Mutating a nanobody against a DUF6946 family protein

The target was a DUF6946 family protein from Intestinibacter bartlettii, possibly just one domain of it.

Target sequence: MEYTNIIFYGEPEAVTSLEGRGGGRHHDLLLVQENEVVVGVEAKSDEDFGKFVCKELFGNKDYKELFDSISENKFTRVNSLYNDIYGYDLYKNMELRYQLLTATDGILKEARKANTSKAVLLVLTLKKEGCYTEKKVEANLKDLKNFVDSLGTPLKDGQYNLPGYPDIDFYVEYVEVEV

Starting nanobody: QVQLVESGGGLVQAGGSLRLSCAASGNLSKFHTAGWYRQTPGSQRELVATILLTGRDSAGNTNYVDSVKGRFTISGDNAKNTVYLQMSSLKPEDTAVYYCNLSKSLSLFSSENSYWGQGTQVTVSS

The predicted pose of the binder on its target:
């Protein structure tokens, strides 16, 4: 009932329900300031963002053969992500990292729940000598930039208003932290 | 500390072309986004174009406001620490001071961790 904009509360491993059956979106850390902002934190050393959308849907099978056999549940979830983020049904742009789509939609669902006008996907790359490779870090940054590019032209301050969340300013931030 | 110097502005007839350059004096390795903005007197700066900086320049990592799509092209040259705005089919309404921004953010062009040049005047005569 009452909202406060003074204090963030953090939810490690918070889970957001997505469309379709199965487990929800598991955030590494969700920071919520009610009526102000939700920040979803994704912390990486150098591990990737998981499967591409095409791999999530089709595995290694031929598209035509797989389209007839795609699980209704997988299609429902992925299609819902595309509608929420891009405003269209799934039929293109399947070379995006699935984890980035679920993270984004999960963060924005939490922002709507917390009645906020801002939502942030914050990707942290934790660099400890001997625990990562620059090649893998660079590959992850490229995947993140491909995702950001897929969001289209930003508004003047670099934010996005995604079709499923037109009243929420969405930001993508990237930070490398030496540990 | 990075200093940005815009150049390439000037007076041009409608339908003409100009190429703006934004030369950075420092190491660009930590920057992820570059952009061009423009401003007329009495107005706020408006976004013109953005590019997501990589080790290679890519047209797929560029975005434009509708009013300049098809006429303007943003690009970068990592070897020269320079970002460009190629402007063609120029119209009188493109007249403005053009500013370059380099940012350490992927989606934010905030004053935190971003840098602005001093601007270059573009004037398009009819």
């Amino acid at each position: 009932m009452e909202y406060t904009n003074i204090i963030f509360y953090g939810e490690p491993e918070a889970v957001t329900s997505l469309e379709g059956r199965g487990g929800g979106r598991h955030h590494d850390l969700l920071l919520v300031q009610e009526n102000e902002v939700v920040v979803g934190v994704e912390a990486k050393s150098d591990e990737d963002f998981g499967k591409f959308v095409c791999k999530e849907l089709f595995g290694n099978k031929d598209y035509k053969e797989l389209f007839d056999s795609i699980s209704e549940n997988k299609f429902t979830r992925v299609n819902s992500l595309y509608n929420d983020i891009y405003g269209y049904d799934l039929y293109k742009n399947m070379e995006l990292r699935y984890q980035l789509l679920t993270a984004t939609d999960g963060i924005l669902k939490e922002a709507r729940k917390a009645n906020t006008s801002k939502a942030v996907l914050l990707v942290l790359t934790l660099k400890k000598e001997g625990c990562y490779t620059e090649k893998k870090v660079e590959a992850n940054l490229k995947d993140l930039k491909n995702f950001v590019d897929s969001l289209g032209t930003p508004l003047k301050d670099g934010q996005y208003n995604l079709p499923g969340y037109p009243d929420i300013d969405f930001y993508v931030e990237y930070v490398e932290v030496e540990v | 500390q990075v200093q940005l110097v815009e150049s390439g502005g000037g007076l041009v007839q409608a339908g003409g072309s100009l190429r703006l350059s934004c030369a950075a004096s420092g190491n660009l390795s930590k920057f992820h986004t570059a952009g061009w903005y423009r401003q007329t007197p009495g107005s706020q700066r408006e976004l013109v174009a953005t590019i997501l900086l990589t080790g290679r320049d890519s047209a797929g990592n560029t975005n434009y406001v509708d009013s300049v799509k098809g006429r303007f092209t943003i690009s970068g040259d990592n070897a020269k620490n320079t970002v460009y705005l190629q402007m063609s089919s120029l119209k009188p309404e493109d007249t403005a001071v053009y500013y370059c921004n380099l940012s350490k953010s992927l989606s934010l062009f905030s004053s935190e961790n971003s840098y602005w040049g001093q601007g270059t005047q573009v004037t398009v005569s009819s």

The site comprised a target helix (L141 to D149), the following loop (G152 to G158) and a nearby strand (Y171 to Y174). Numbering is sequential along each chain, with no antibody scheme. All structures were computer models, and all binding effects were predicted from them rather than measured. Mutations always refer to the nanobody, and each mutant was built on and compared with the template, meaning the best design up to then.

Mutant 1. L108T changed a CDR3 leucine that only grazed target D157 and G158. This mutant was predicted to bind more loosely than the template. No reliable pose emerged. Threonine branches close to the backbone and may have suited the loop less well, but the contacts did not explain the loss.

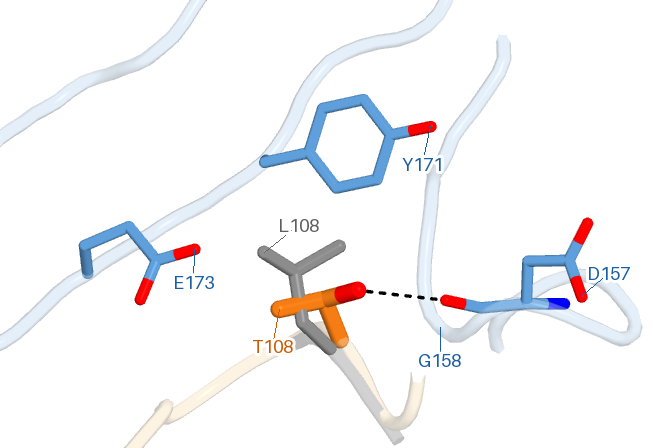
L108T near target D157, G158, Y171 and E173, with the old side chain gray, the new one orange and target residues blue. Here and below, any dashes link polar atoms that lie close in one sampled model; the description keeps to bonds found in a majority of the models.

Mutant 2. L53Y+S107I+F109Y touched CDR2 and CDR3. The backbones of L53 and F109 had hydrogen-bonded to target K145 and D157 respectively, while S107 bonded to G158 and V172 and lay against Y171. The variant was a worse predicted binder than the template. Its placement was uncertain. Isoleucine lacks serine's hydroxyl and could have crowded the strand, though no mutation could be singled out.

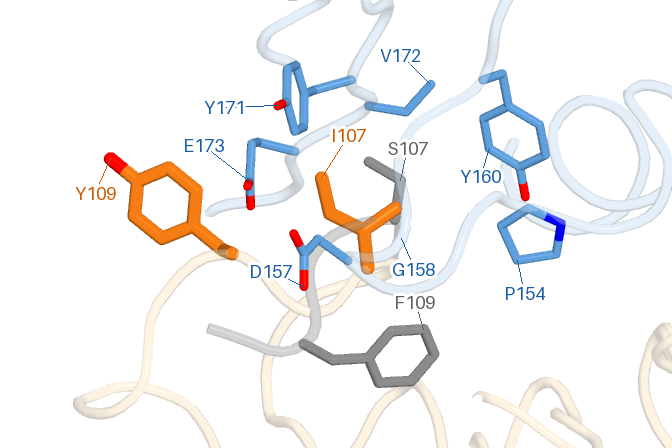
S107I+F109Y laid onto the earlier design's pose, near target D157, G158, Y171 and V172.

Mutant 3. L52V+L53R altered the CDR2 pair facing the helix: L52 rested against target K145, V148 and D149, and L53's backbone bonded to K145. The computed call was a large loss, with no dependable pose. Valine may have been too short, or arginine unwelcome beside a lysine.

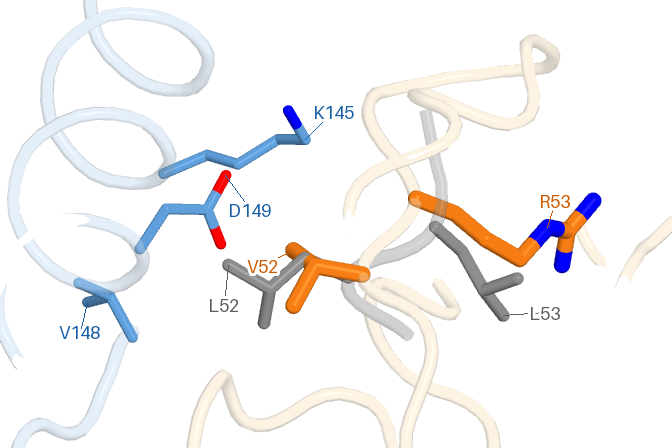
L52V+L53R beside target K145, V148 and D149.

Mutant 4. F109S replaced a phenylalanine whose backbone paired with that of target D157. Predicted affinity declined sharply, and the complex could not be modelled with confidence. Serine can make the same backbone bond, so the ring probably mattered, perhaps by supporting CDR3's shape.

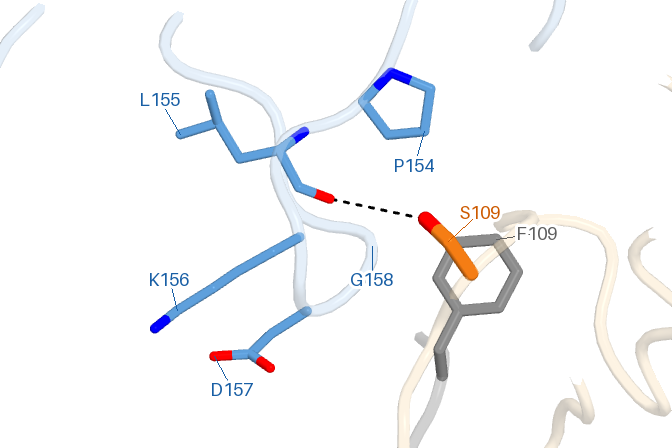
F109S at the target loop from P154 to G158.

Mutant 5. K30N+R56D removed positive charges from CDR1 and CDR2, at positions with no consistent target contact. This mutant was predicted to bind more tightly and became the template. Neither new residue made a lasting contact, although binder S107 now lay against target G158. A less positive surface may have suited the helix bearing K142 and K145, but the two mutations were not separated.

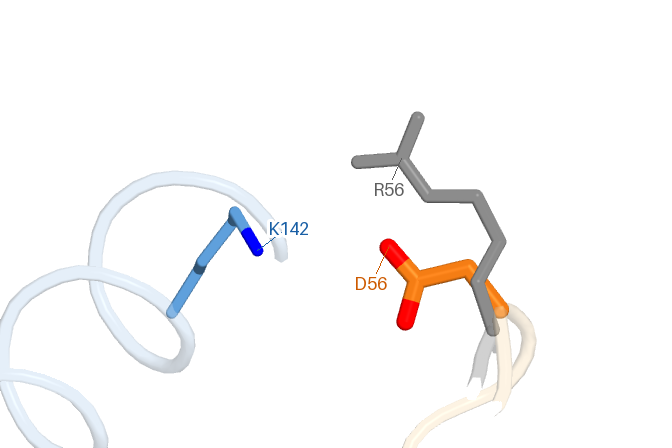
R56D with target K142.

Mutant 6. H32N replaced the CDR1 histidine nestled against target L141, K145 and Y174. The variant was a far worse predicted binder than the template. It had no trustworthy pose. With the rest of the interface unchanged, the smaller asparagine probably left that patch poorly covered.

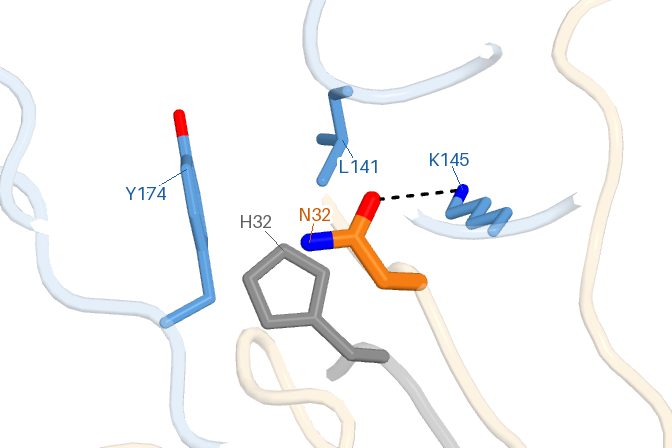
H32N facing target L141, K145 and Y174.

Mutant 7. T54Y enlarged a CDR2 residue that had no regular contact with the target. The modelled result was a large loss. No convincing pose was found; a bulky ring may not have fitted so near the helix.

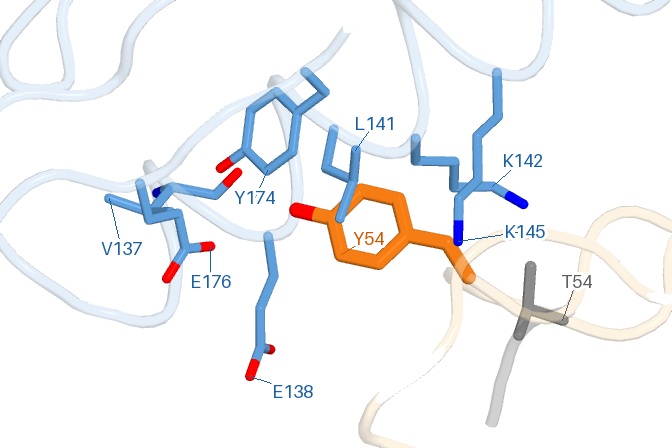
T54Y laid onto the earlier design's pose, near target E138, L141, K142 and K145.

Mutant 8. G55A added a methyl group to a CDR2 glycine that had stayed clear of the target. Predicted affinity improved, and this became the template. A55 just brushed target E138, and binder F109 settled against D157. So light a touch explained little, and alanine may instead have helped by making the loop less flexible.

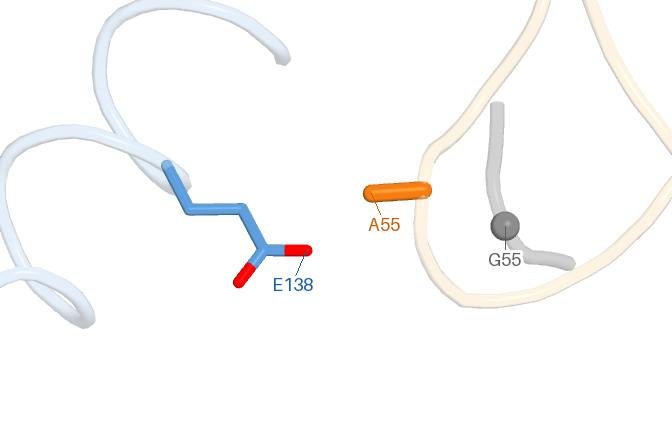
G55A near target E138.

Mutant 9. H32N+L106F changed two neighbors at the interface. H32 had contacted target L141 and Y174 and hydrogen-bonded to K145, while L106 sat among L144, K145, V172 and Y174. The mutant was predicted to bind more loosely. F106 additionally reached V148 and E173, but N32 only leaned on K145. The pose shifted, pulling binder L47 and T50 off target P154, and those losses seemingly outweighed the new contacts.

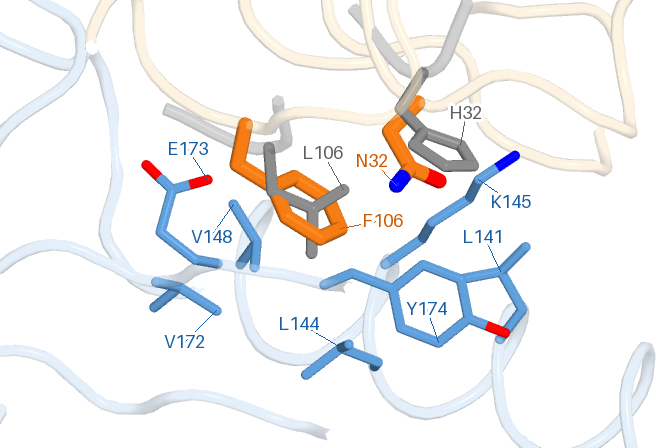
H32N+L106F among target L141, L144, K145, V148, V172 and Y174.

Mutant 10. H32N+L108T+F109L replaced the histidine on target L141, K145 and Y174, the leucine skimming D157 and G158, and the phenylalanine resting on D157. The variant was expected to be a much worse binder than the template. Its pose was unreliable. Losing rings from both CDR1 and CDR3 may have weakened two parts of the interface at once.

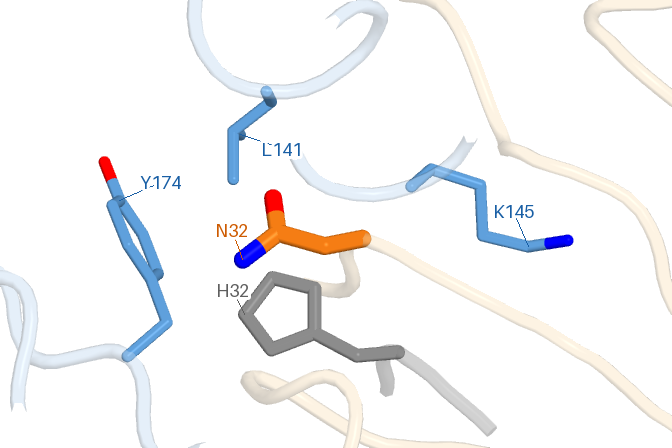
H32N beside target L141, K145 and Y174.

Mutant 11. L108T+F109L made the same CDR3 changes by target D157 and G158 while keeping H32. The predicted call was a large loss. T108 made only glancing contacts, and L109 moved from D157 to Y171. Binder T50 and Y64 also let go of target P154 and T153. As with F109S, the missing ring was a plausible cause, though L108T had also lost ground alone.

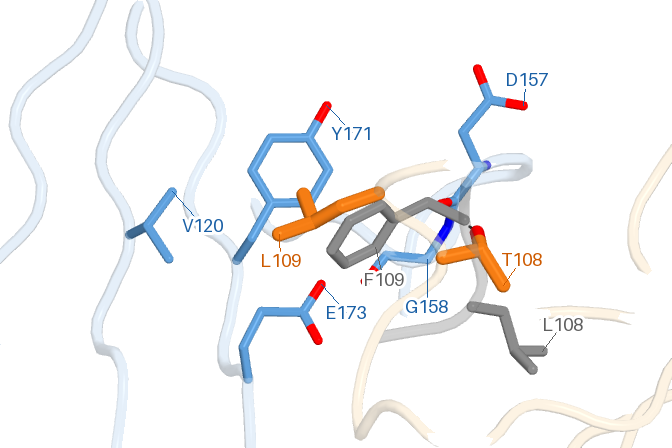
L108T+F109L with the old binder laid onto the new pose, near target D157, G158 and Y171.

Mutant 12. A55V+F109Y enlarged the alanine brushing target E138 and added a hydroxyl to the ring on D157. Computed affinity declined. V55 still only brushed E138, whereas Y109 touched D157 and G158 and paired with D157's backbone. Binder S107 also gained a backbone bond to target Q159. These added contacts left the decline unexplained.

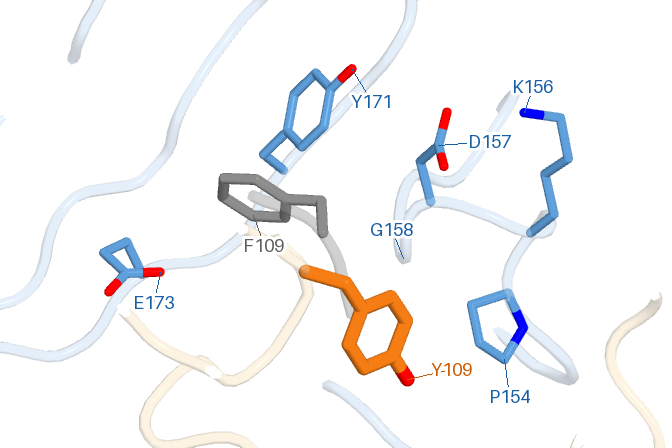
F109Y near target K156, D157, G158 and Y171.

Mutant 13. H32N+L106F+S110I combined changes to the histidine on target L141, K145 and Y174, the leucine between helix and strand, and a CDR3 serine with no stable contact. This mutant was predicted to bind more tightly and became the template. I110 lay against target E173 and bonded to it through its backbone. F106 added V148 to leucine's contacts, and N32 kept L141 and the K145 hydrogen bond. Binder S105 and S107 gained bonds to target Y174 and E173 respectively. Only S110I distinguished this from mutant 9, so it made the difference in this background, probably by securing CDR3 along the strand.

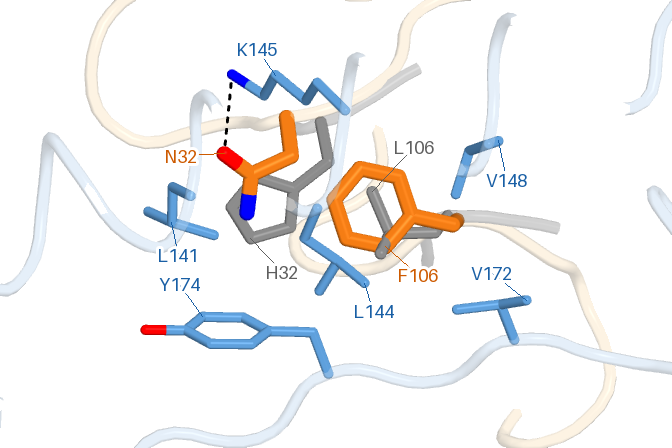
H32N+L106F against target L141, L144, K145, V148, V172 and Y174.

Mutant 14. T54I+F106Y changed a threonine now grazing target K145 and the ring seated among L144, K145, V148, V172 and Y174. The variant was a far worse predicted binder than the template. I54 met D149, but the pose moved: Y106 lost L144 and K145, N32 lost K145, and binder K104 came close to the like-charged target K127. The hydroxyl may have been a poor match for a largely hydrophobic patch, or extra bulk at 54 may again have interfered.

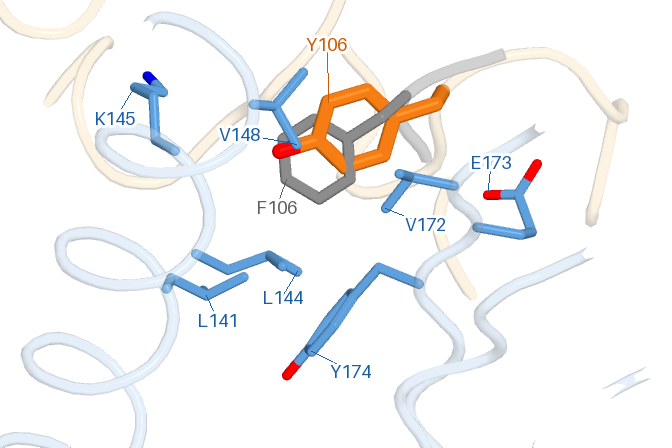
F106Y among target L144, K145, V148, V172 and Y174.

Mutant 15. L53F+N113D replaced the leucine whose backbone bonded to target K145 and a CDR3 asparagine lightly touching E173, Y174 and V175. The computed call was a large loss. In a shifted pose, D113 contacted E176 and bonded to its backbone, but F53 only skimmed the helix, and binder N32, L52 and F53 all lost their hold on K145. The larger ring may have dislodged CDR2, or the new negative charge may have sat badly beside the target's glutamates.

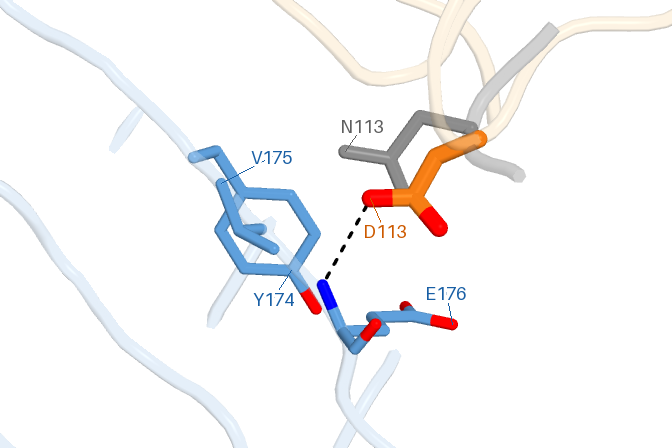
N113D with the old binder laid onto the new pose, near target Y174, V175 and E176.

Mutant 16. S105A+L108F changed the serine hydrogen-bonded to target E173 and Y174, and the leucine that by now lay on D157 and paired with its backbone. Predicted affinity fell steeply. A105 had no lasting contact, and F108 left D157 for a faint touch on E173. Losing the hydroxyl and the loop pairing probably loosened CDR3 on both sides, though their shares were unknown.

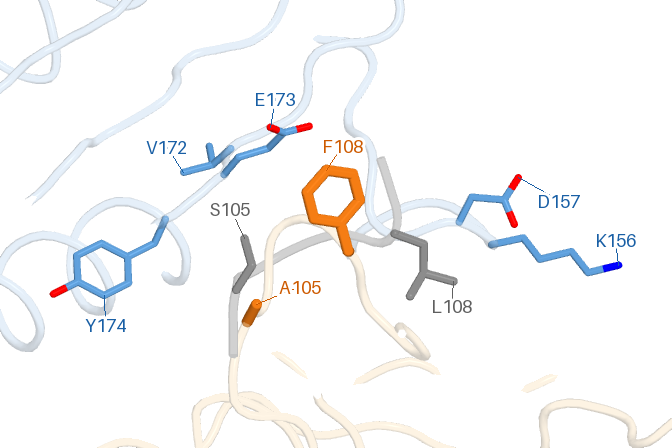
S105A+L108F near target D157, E173 and Y174.

Mutant 17. F106L+L108G+I110L altered the ring between helix and strand, the leucine on target D157 and the isoleucine on E173. The mutant was predicted to bind far more loosely. L110 kept isoleucine's contacts, but L106 no longer reached V148, and G108 traded D157 for a backbone bond to E173. Reduced hydrophobic contact and a floppier loop were likely contributors.

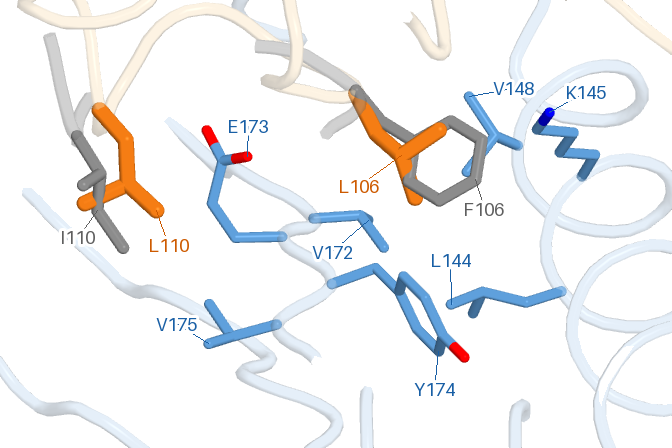
F106L+I110L near target L144, V148, V172, E173 and Y174.

The best design overall was mutant 13, carrying K30N+H32N+G55A+R56D+L106F+S110I. It had a confidently modelled interface and was predicted to bind far better than the start.

Final nanobody: QVQLVESGGGLVQAGGSLRLSCAASGNLSNFNTAGWYRQTPGSQRELVATILLTADDSAGNTNYVDSVKGRFTISGDNAKNTVYLQMSSLKPEDTAVYYCNLSKSFSLFISENSYWGQGTQVTVSS

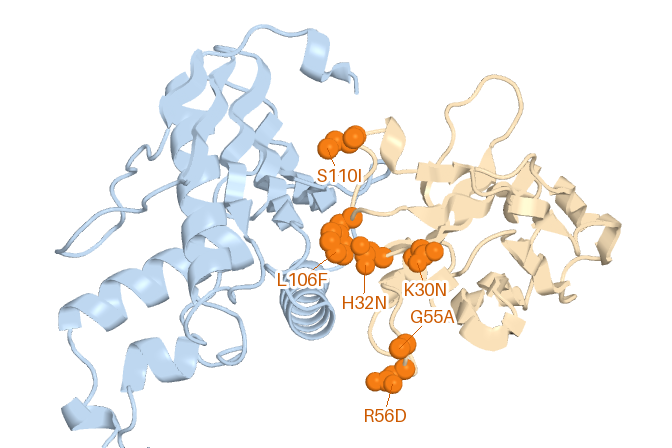
The whole final complex, with the target pale blue, the binder pale orange and side chains that differ from the start as orange spheres.

The predictions favored a binder that held the target's helix, loop and strand together. On the helix, that meant keeping L52 and L53 by target K145, with a hydrogen-bonding side chain at 32; asparagine served there only alongside F106 and I110. Position 106 needed a hydrophobic side chain to span target L144, V148, V172 and Y174, and phenylalanine did so in the best design. Framework L47 and N63 held target P154 and T153.

Along the strand, the models favored small hydroxyl side chains at 105 and 107 and isoleucine at 110, all engaging target E173. They also favored leucine at 108, by D157, and phenylalanine at 109, which ended up against target Y3, V120, Y171 and E173. Near the interface, alanine at 55 and less positive charge at the 30/56 pair were preferred. Changes to avoid were extra bulk at 53 or 54, replacement of L108 or F109, and new contacts gained at the expense of the hold on target K145 and P154, although several of these were seen only in combination.